Designing a helical minibinder against RecX

A methionine at the start of a helix, flanked by a glutamate and an arginine, marks this site on the regulatory protein RecX from Bacteroidales. Around it lie helical surfaces, a short loop and the tail of the target chain.

The target sequence, which may be one domain of the protein: MEKQDKSISEEAFARMAHLCSQKEYCRFDISQKLYKLKLSSHEIENIVDRLTADNFISEERYVRSYIGDKLKFNKWGKKKIELSLRQKQIPQEKIFKVLNEFTDSELNQLLESVLEKKWRSVKGKTESEKKNKLIRYALGRGFEMRDIISCMNRINLGIIDEE

The starting binder, 92 residues long: HESIAEQKFRIYLSGPIALLKEFGELLRQHDNGELNEDEEQEYRDRLGTLIYASREFLEFLRENEAILRGSPYADDFEEARRLIAEFLEFAQ

Backbone model:
Amino acid sequence: MEKQDKSISEEAFARMAHLCSQKEYCRFDISQKLYKLKLSSHEIENIVDRLTADNFISEERYVRSYIGDKLKFNKWGKKKIELSLRQKQIPQEKIFKVLNEFTDSELNQLLESVLEKKWRSVKGKTESEKKNKLIRYALGRGFEMRDIISCMNRINLGIIDEE
Amino acid sequence: HESIAEQKFRIYLSGPIALLKEFGELLRQHDNGELNEDEEQEYRDRLGTLIYASREFLEFLRENEAILRGSPYADDFEEARRLIAEFLEFAQ
């Protein structure tokens, strides 16, 4: 009976290795796929450890690809990216290492483009209502209030009278 | 004129606090098993967003306590502080 269990486990390993050759996956994503194949927690951990040891999985490569895609294509703020990666059980230290490589200028320009684009489509009975909707939209994309307020002032959607 | 702290506080009331109040209905629906799979994801996304926004707002309230307590917003300040504290305790 051990021969059959080993064969199922080796087939699952080969399948996951093939998936990992096509794109980056994190340990959590592969573990979830193996769980759906009804493998035990011990079998899953063994396979994931082997994939990692053989460099089919690299948490660092995954995090860099993920953050790059979410910033550039999805236009997410740092908090939403951080939340999403934490849900994949990725340590805060690894997330911040990559996020801190982006300059404040780059992140501010991203937020400005997000706000300008959304402003063109936001609806409301008053300008104040539209601005409140814009703020709530940006919060939901993972941006912080201090950055949203500052950015809105810079793009002439000011909500604070500055001295 | 309102101080910068007072102006920011009004914005926080219209942004994060408004989202917190809207979240109450979503939470009730979640607790009652009334959400479908997509709505459950929206619930989780909103919860995460509100944790970060509430912590930022709480920091703002601490930094500006004296100004806000001495302003026409003193009652709103106390209510906002209570609402955030209740939410953060729930989210632990």

All structures and outcomes here come from computational prediction, and none has been confirmed by experiment.

The methionine is the target's Met145, between Glu144 and Arg146. The binder's first helix lies against Met145, the target's Arg136 and Leu139, and the tail around Ile160. Its second helix reaches from the target's Lys79 to Arg146. Each trial alters the current lead, meaning the best design so far, and is judged against it.

Trial 1. With asparagine in place of Tyr12 and glycine in place of Glu56, predicted affinity is far lower. In the current lead, Tyr12 on the first helix rests against the target's Met145. Glu56, on the second, hydrogen-bonds to the target backbone at Met145 and Arg146 and forms a salt bridge with Arg146. The variant cannot be placed reliably on the target. Losing either the ring or the carboxylate could be responsible.

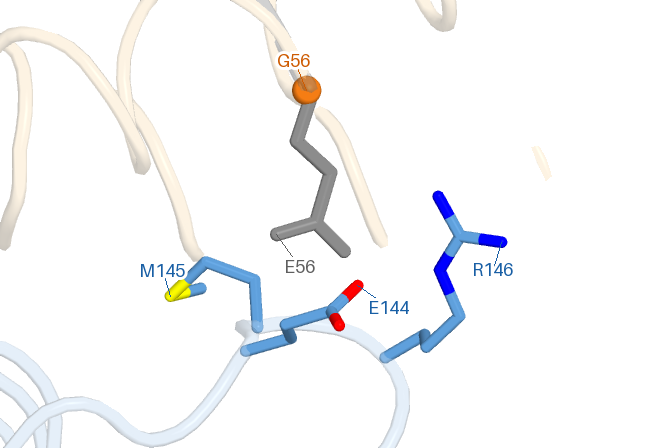
Glycine in place of Glu56, laid onto the earlier pose, with the old side chain gray, the new residue orange and the target's Glu144, Met145 and Arg146 blue. Each close-up shows one of several predicted models, with close polar atoms joined by dashes; the text counts only contacts that most of the models share.

Trial 2. Tyrosine in place of Pro16, together with aspartate in place of Glu78, is predicted to diminish binding. Pro16 sits against the target's Leu139 and Met145, whereas the tyrosine finds no lasting contact. The binder's Ser14 and Leu19 also lose their hold on the target's Arg136. Position 78, on the third helix, has no stable contact in either form, so the likelier explanation is that a large ring does not fit where compact proline does.

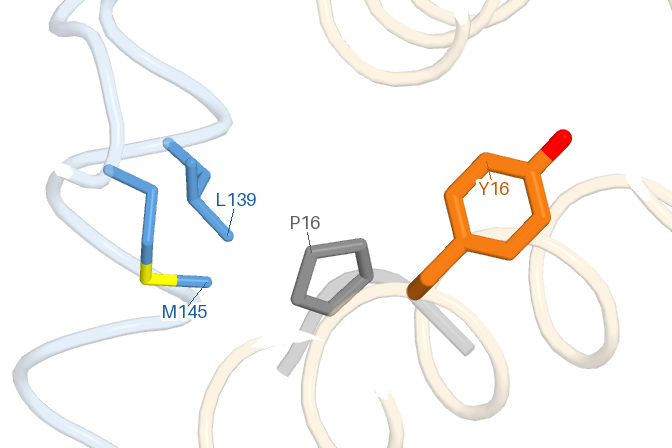
Tyrosine in place of Pro16, with the target's Leu139 and Met145.

Trial 3. Valine in place of Thr49 leaves predicted affinity about the same. This second-helix threonine leans on the target's Leu139, while valine only grazes Leu83, Leu139 and Gly140. Exchanging a hydroxyl for a methyl apparently offers little here, and the starting design remains the current lead.

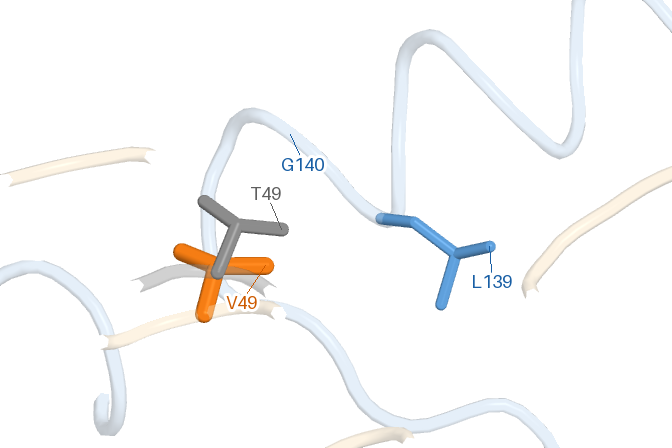
Valine in place of Thr49, beside the target's Leu139 and Gly140.

Trial 4. A binder with glutamate in place of Arg62 and methionine in place of Arg81 is less likely to bind, by the model. These positions, on the second and third helices, make no consistent contact with the target before or after. The contacts therefore do not explain the loss.

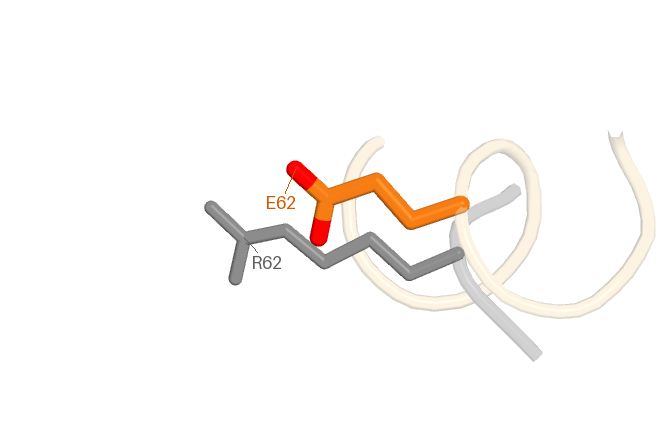
Glutamate in place of Arg62, with no target residue near enough to draw.

Trial 5. Glycine in place of Leu19 and arginine in place of Glu56 are predicted to diminish binding greatly. Leu19 on the first helix normally covers the target's Arg136 and Leu139, and glycine has no side chain to do so. Arginine at 56 would set a positive charge against the target's Arg146, where there was a salt bridge. Either could do harm, but the variant has no dependable pose to inspect.

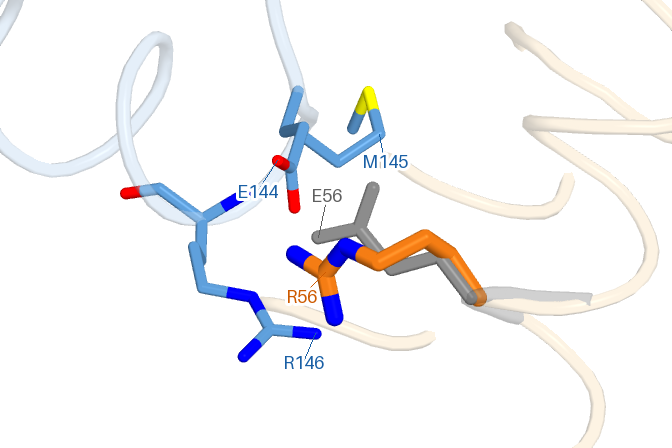
Arginine in place of Glu56, laid onto the earlier pose beside the target's Glu144, Met145 and Arg146.

Trial 6. With alanine in place of Leu19 and aspartate in place of Glu56, predicted affinity is much lower. Again no trustworthy pose emerges. Alanine offers less surface to the target's Arg136 and Leu139. Aspartate keeps the charge but is one carbon shorter, and may fail to reach the target backbone. Side-chain length seems to matter at one or both positions.

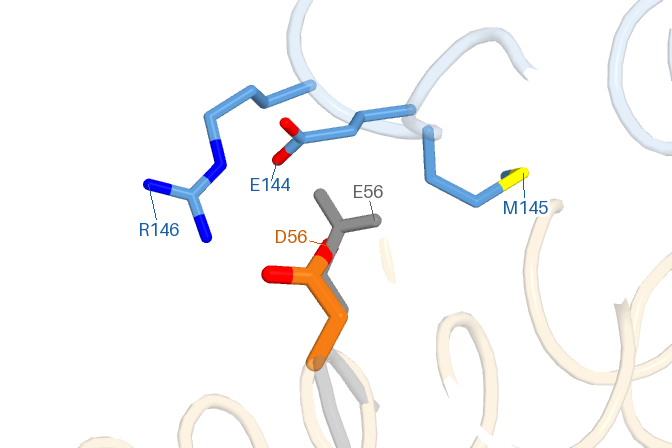
Aspartate in place of Glu56, superimposed on the earlier pose with the target's Glu144, Met145 and Arg146.

Trial 7. Glycine in place of Ser14 is predicted to boost binding. Both residues hydrogen-bond to the target's Arg136 through their backbone, so no new contact accounts for the gain. Glycine can adopt backbone angles that are awkward for other residues, which may ease strain in the first helix just ahead of Pro16. This variant becomes the current lead.

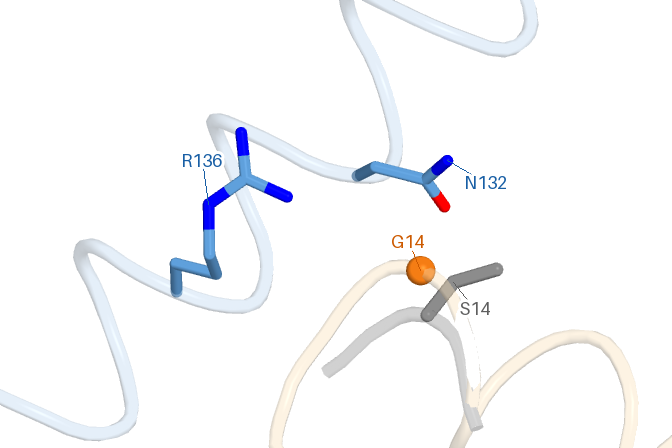
Glycine in place of Ser14, near the target's Asn132 and Arg136.

Trial 8. With leucine in place of Ile11 and lysine in place of Leu27, predicted affinity is higher. Ile11 touches Ile159 and Ile160 in the target's tail. Leucine keeps both and adds the target's Ile135 and Ile149, and the binder's Lys8 now meets Ile149 too. Leucine branches farther from the backbone, which may suit this cluster of isoleucines. Position 27 makes no lasting contact, so Leu11 is the more plausible cause, though it is not tested alone. Both changes are carried forward.

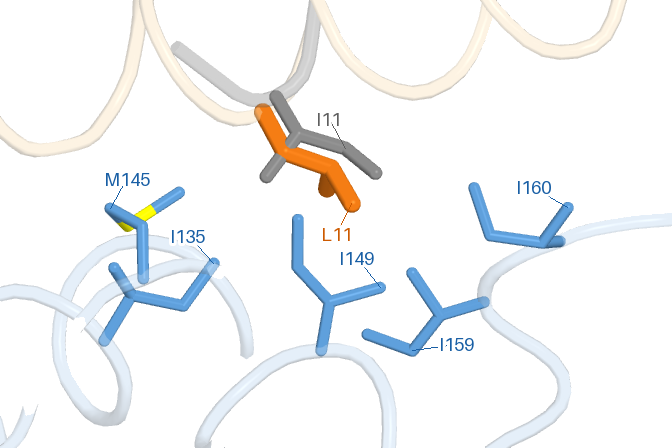
Leucine in place of Ile11, among the target's Ile135, Met145, Ile149, Ile159 and Ile160.

Trial 9. Glutamate in place of Lys8 and valine in place of Leu11 make the design far less likely to bind, by the model. Glu8 keeps the target's Ile160 but loses Ile149. Val11 touches the target's Met145, Ile149 and Ile159 but gives up Ile135 and Ile160. A new salt bridge from the binder's Glu63 to the target's Arg146 does not compensate. The shorter side chains probably cover the isoleucines less well, and Glu8 may also be repelled by the acidic end of the tail.

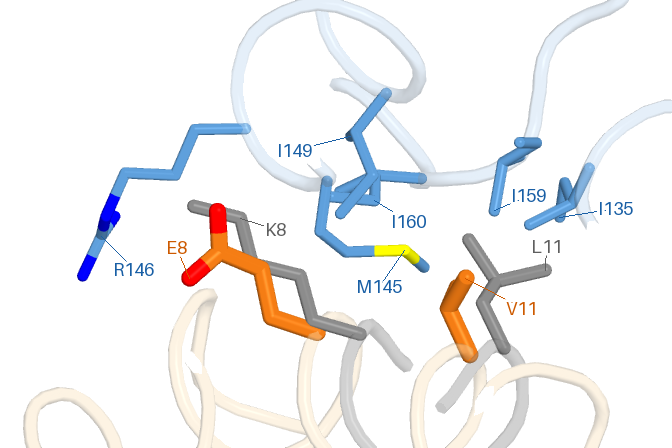
Valine in place of Leu11 and glutamate in place of Lys8, with the target's Ile135, Met145, Arg146, Ile149, Ile159 and Ile160.

Trial 10. Tryptophan in place of Tyr52 and alanine in place of Gly70 leave predicted affinity essentially unchanged. In the current lead, Tyr52 on the second helix contacts the target's Lys79 and Gly142 and hydrogen-bonds to the backbone of Leu139 and Gly142. Tryptophan gives up those bonds but spreads onto the target's Lys80 and Leu83, perhaps an even trade. Position 70 has no regular partner on the target. Neither change is kept.

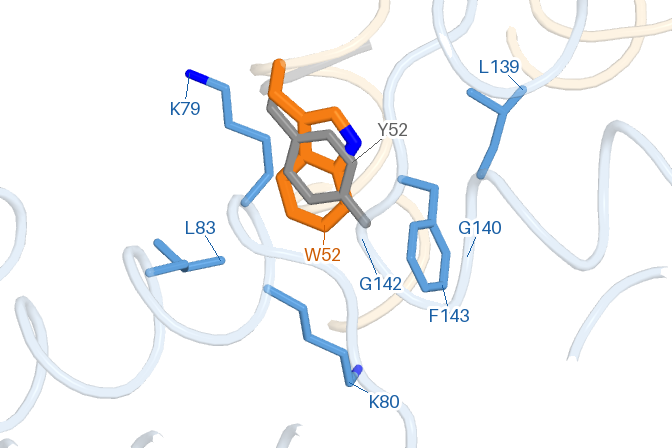
Tryptophan in place of Tyr52, with the target's Lys79, Lys80, Leu83, Leu139, Gly140, Gly142 and Phe143.

Trial 11. With only alanine in place of Gly70, the design is about as likely to bind, by the model. Neither residue engages the target, and the current lead stands. This suggests that the alanine hides no sizeable effect of tryptophan in the previous trial.

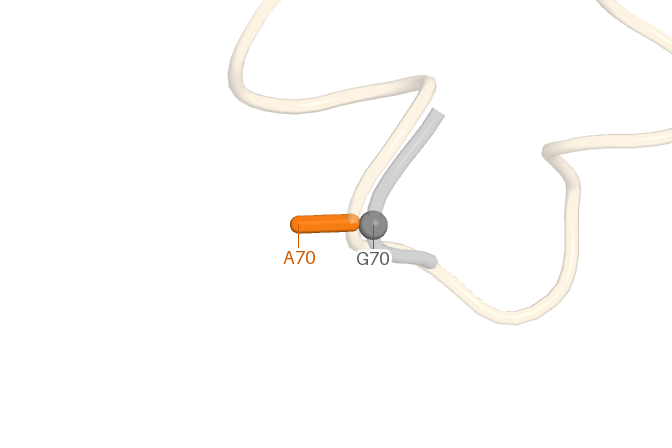
Alanine in place of Gly70, with no target residue close enough to show.

Trial 12. Proline in place of Arg10 and tryptophan in place of Tyr52 have little effect on predicted affinity. Tryptophan again lacks the tyrosine's hydrogen bonds, and here lies against the target's Lys79, Leu83, Leu139 and the loop from Gly142 to Glu144. Position 10 holds no stable contact either way. Proline often disrupts a helix, yet this pair shows no net cost. It is not adopted.

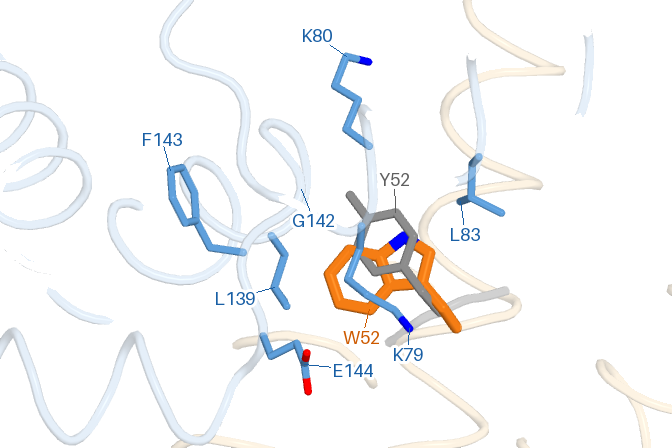
Tryptophan in place of Tyr52, with the target's Lys79, Lys80, Leu83, Leu139, Gly142, Phe143 and Glu144.

Trial 13. Leucine in place of Glu56 is predicted to diminish binding sharply. The variant has no reliable pose, and this time position 56 changes alone. Leucine can form neither the hydrogen bonds to the target's Met145 and Arg146 nor the salt bridge. Backbone amides at the start of a helix welcome a carboxylate, and these interactions appear to outweigh the like charge of the target's nearby Glu144. Losing Glu56 could also explain trials 1, 5 and 6.

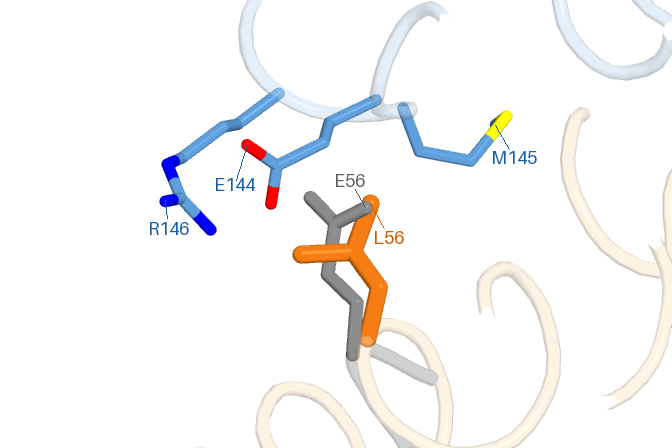
Leucine in place of Glu56, laid onto the earlier pose with the target's Glu144, Met145 and Arg146.

Trial 14. Leucine in place of Ile17 and tryptophan in place of Tyr52 give higher predicted affinity. Tryptophan meets the target's Lys79, Lys80, Leu83 and Gly142, just as in trial 10, and position 17 has no persistent contact before or after. The contacts thus leave the gain unexplained. Since tryptophan brings no gain in its other pairings, Leu17 may help from within the binder, alone or jointly with the larger ring. Both changes enter the current lead.

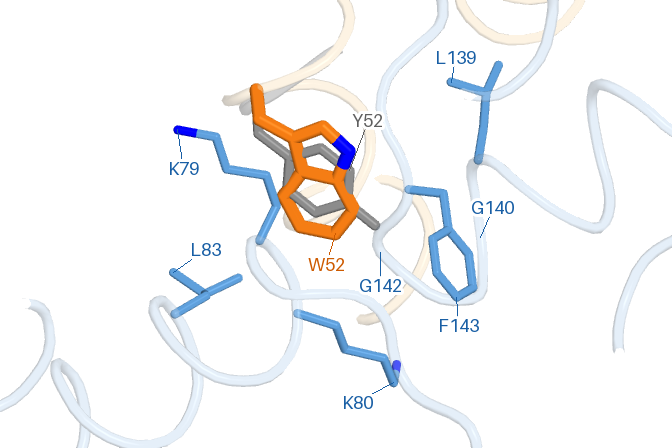
Tryptophan in place of Tyr52, alongside the target's Lys79, Lys80, Leu83, Leu139, Gly140, Gly142 and Phe143.

Trial 15. With leucine in place of Tyr12, the design is far less likely to bind, by the model. Leucine still touches the target's Met145, but the binder's Lys8 loses the target's Ile149, and Trp52 exchanges the target's Lys80 for Phe143. Aromatic rings pair well with methionine sulfur, so tyrosine may seat the binder in a way that leucine cannot. The change is dropped.

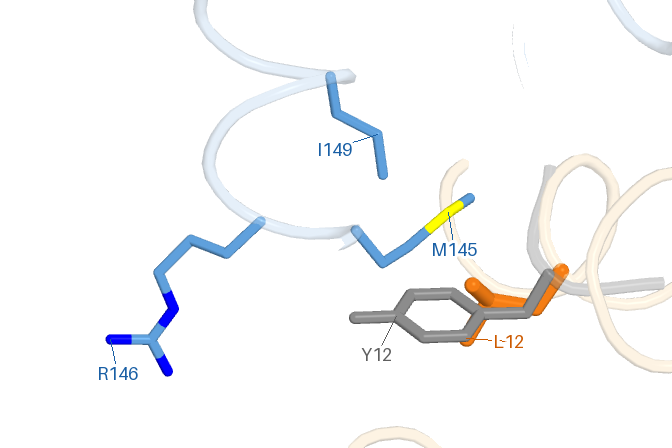
Leucine in place of Tyr12, near the target's Met145, Arg146 and Ile149.

The best design comes from trial 14 and differs from the start by Leu11, Gly14, Leu17, Lys27 and Trp52. Its predicted affinity is far higher than the starting binder's, and its interface is modelled with confidence.

The final sequence: HESIAEQKFRLYLGGPLALLKEFGELKRQHDNGELNEDEEQEYRDRLGTLIWASREFLEFLRENEAILRGSPYADDFEEARRLIAEFLEFAQ

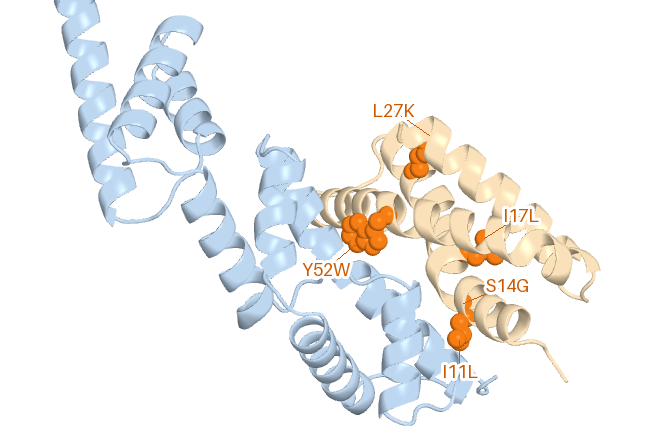
The whole final complex, with the target pale blue, the binder pale orange and the side chains that differ from the start as orange spheres.

The predictions favor a binder anchored around the target's Met145. That means glutamate at binder position 56, to meet the exposed backbone and Arg146, with tyrosine at 12 and probably compact proline at 16 against the methionine. They also favor leucine at 11 and lysine at 8 over the target's isoleucine cluster, while the binder's Ile4 and Gln7 contact the tail. Beside the target's Arg136, the preferred design has glycine at 14 and leucine at 19. Binder position 52 accepts tyrosine or tryptophan, with tryptophan ahead only alongside Leu17, and position 49 accepts threonine or valine.

The predictions argue most clearly against replacing Glu56 or removing the ring of Tyr12. On the weaker evidence of paired changes, they also disfavor bulk at 16, smaller side chains at 11 and 19, an acid at 8, and replacing the binder's Arg62 and Arg81 together.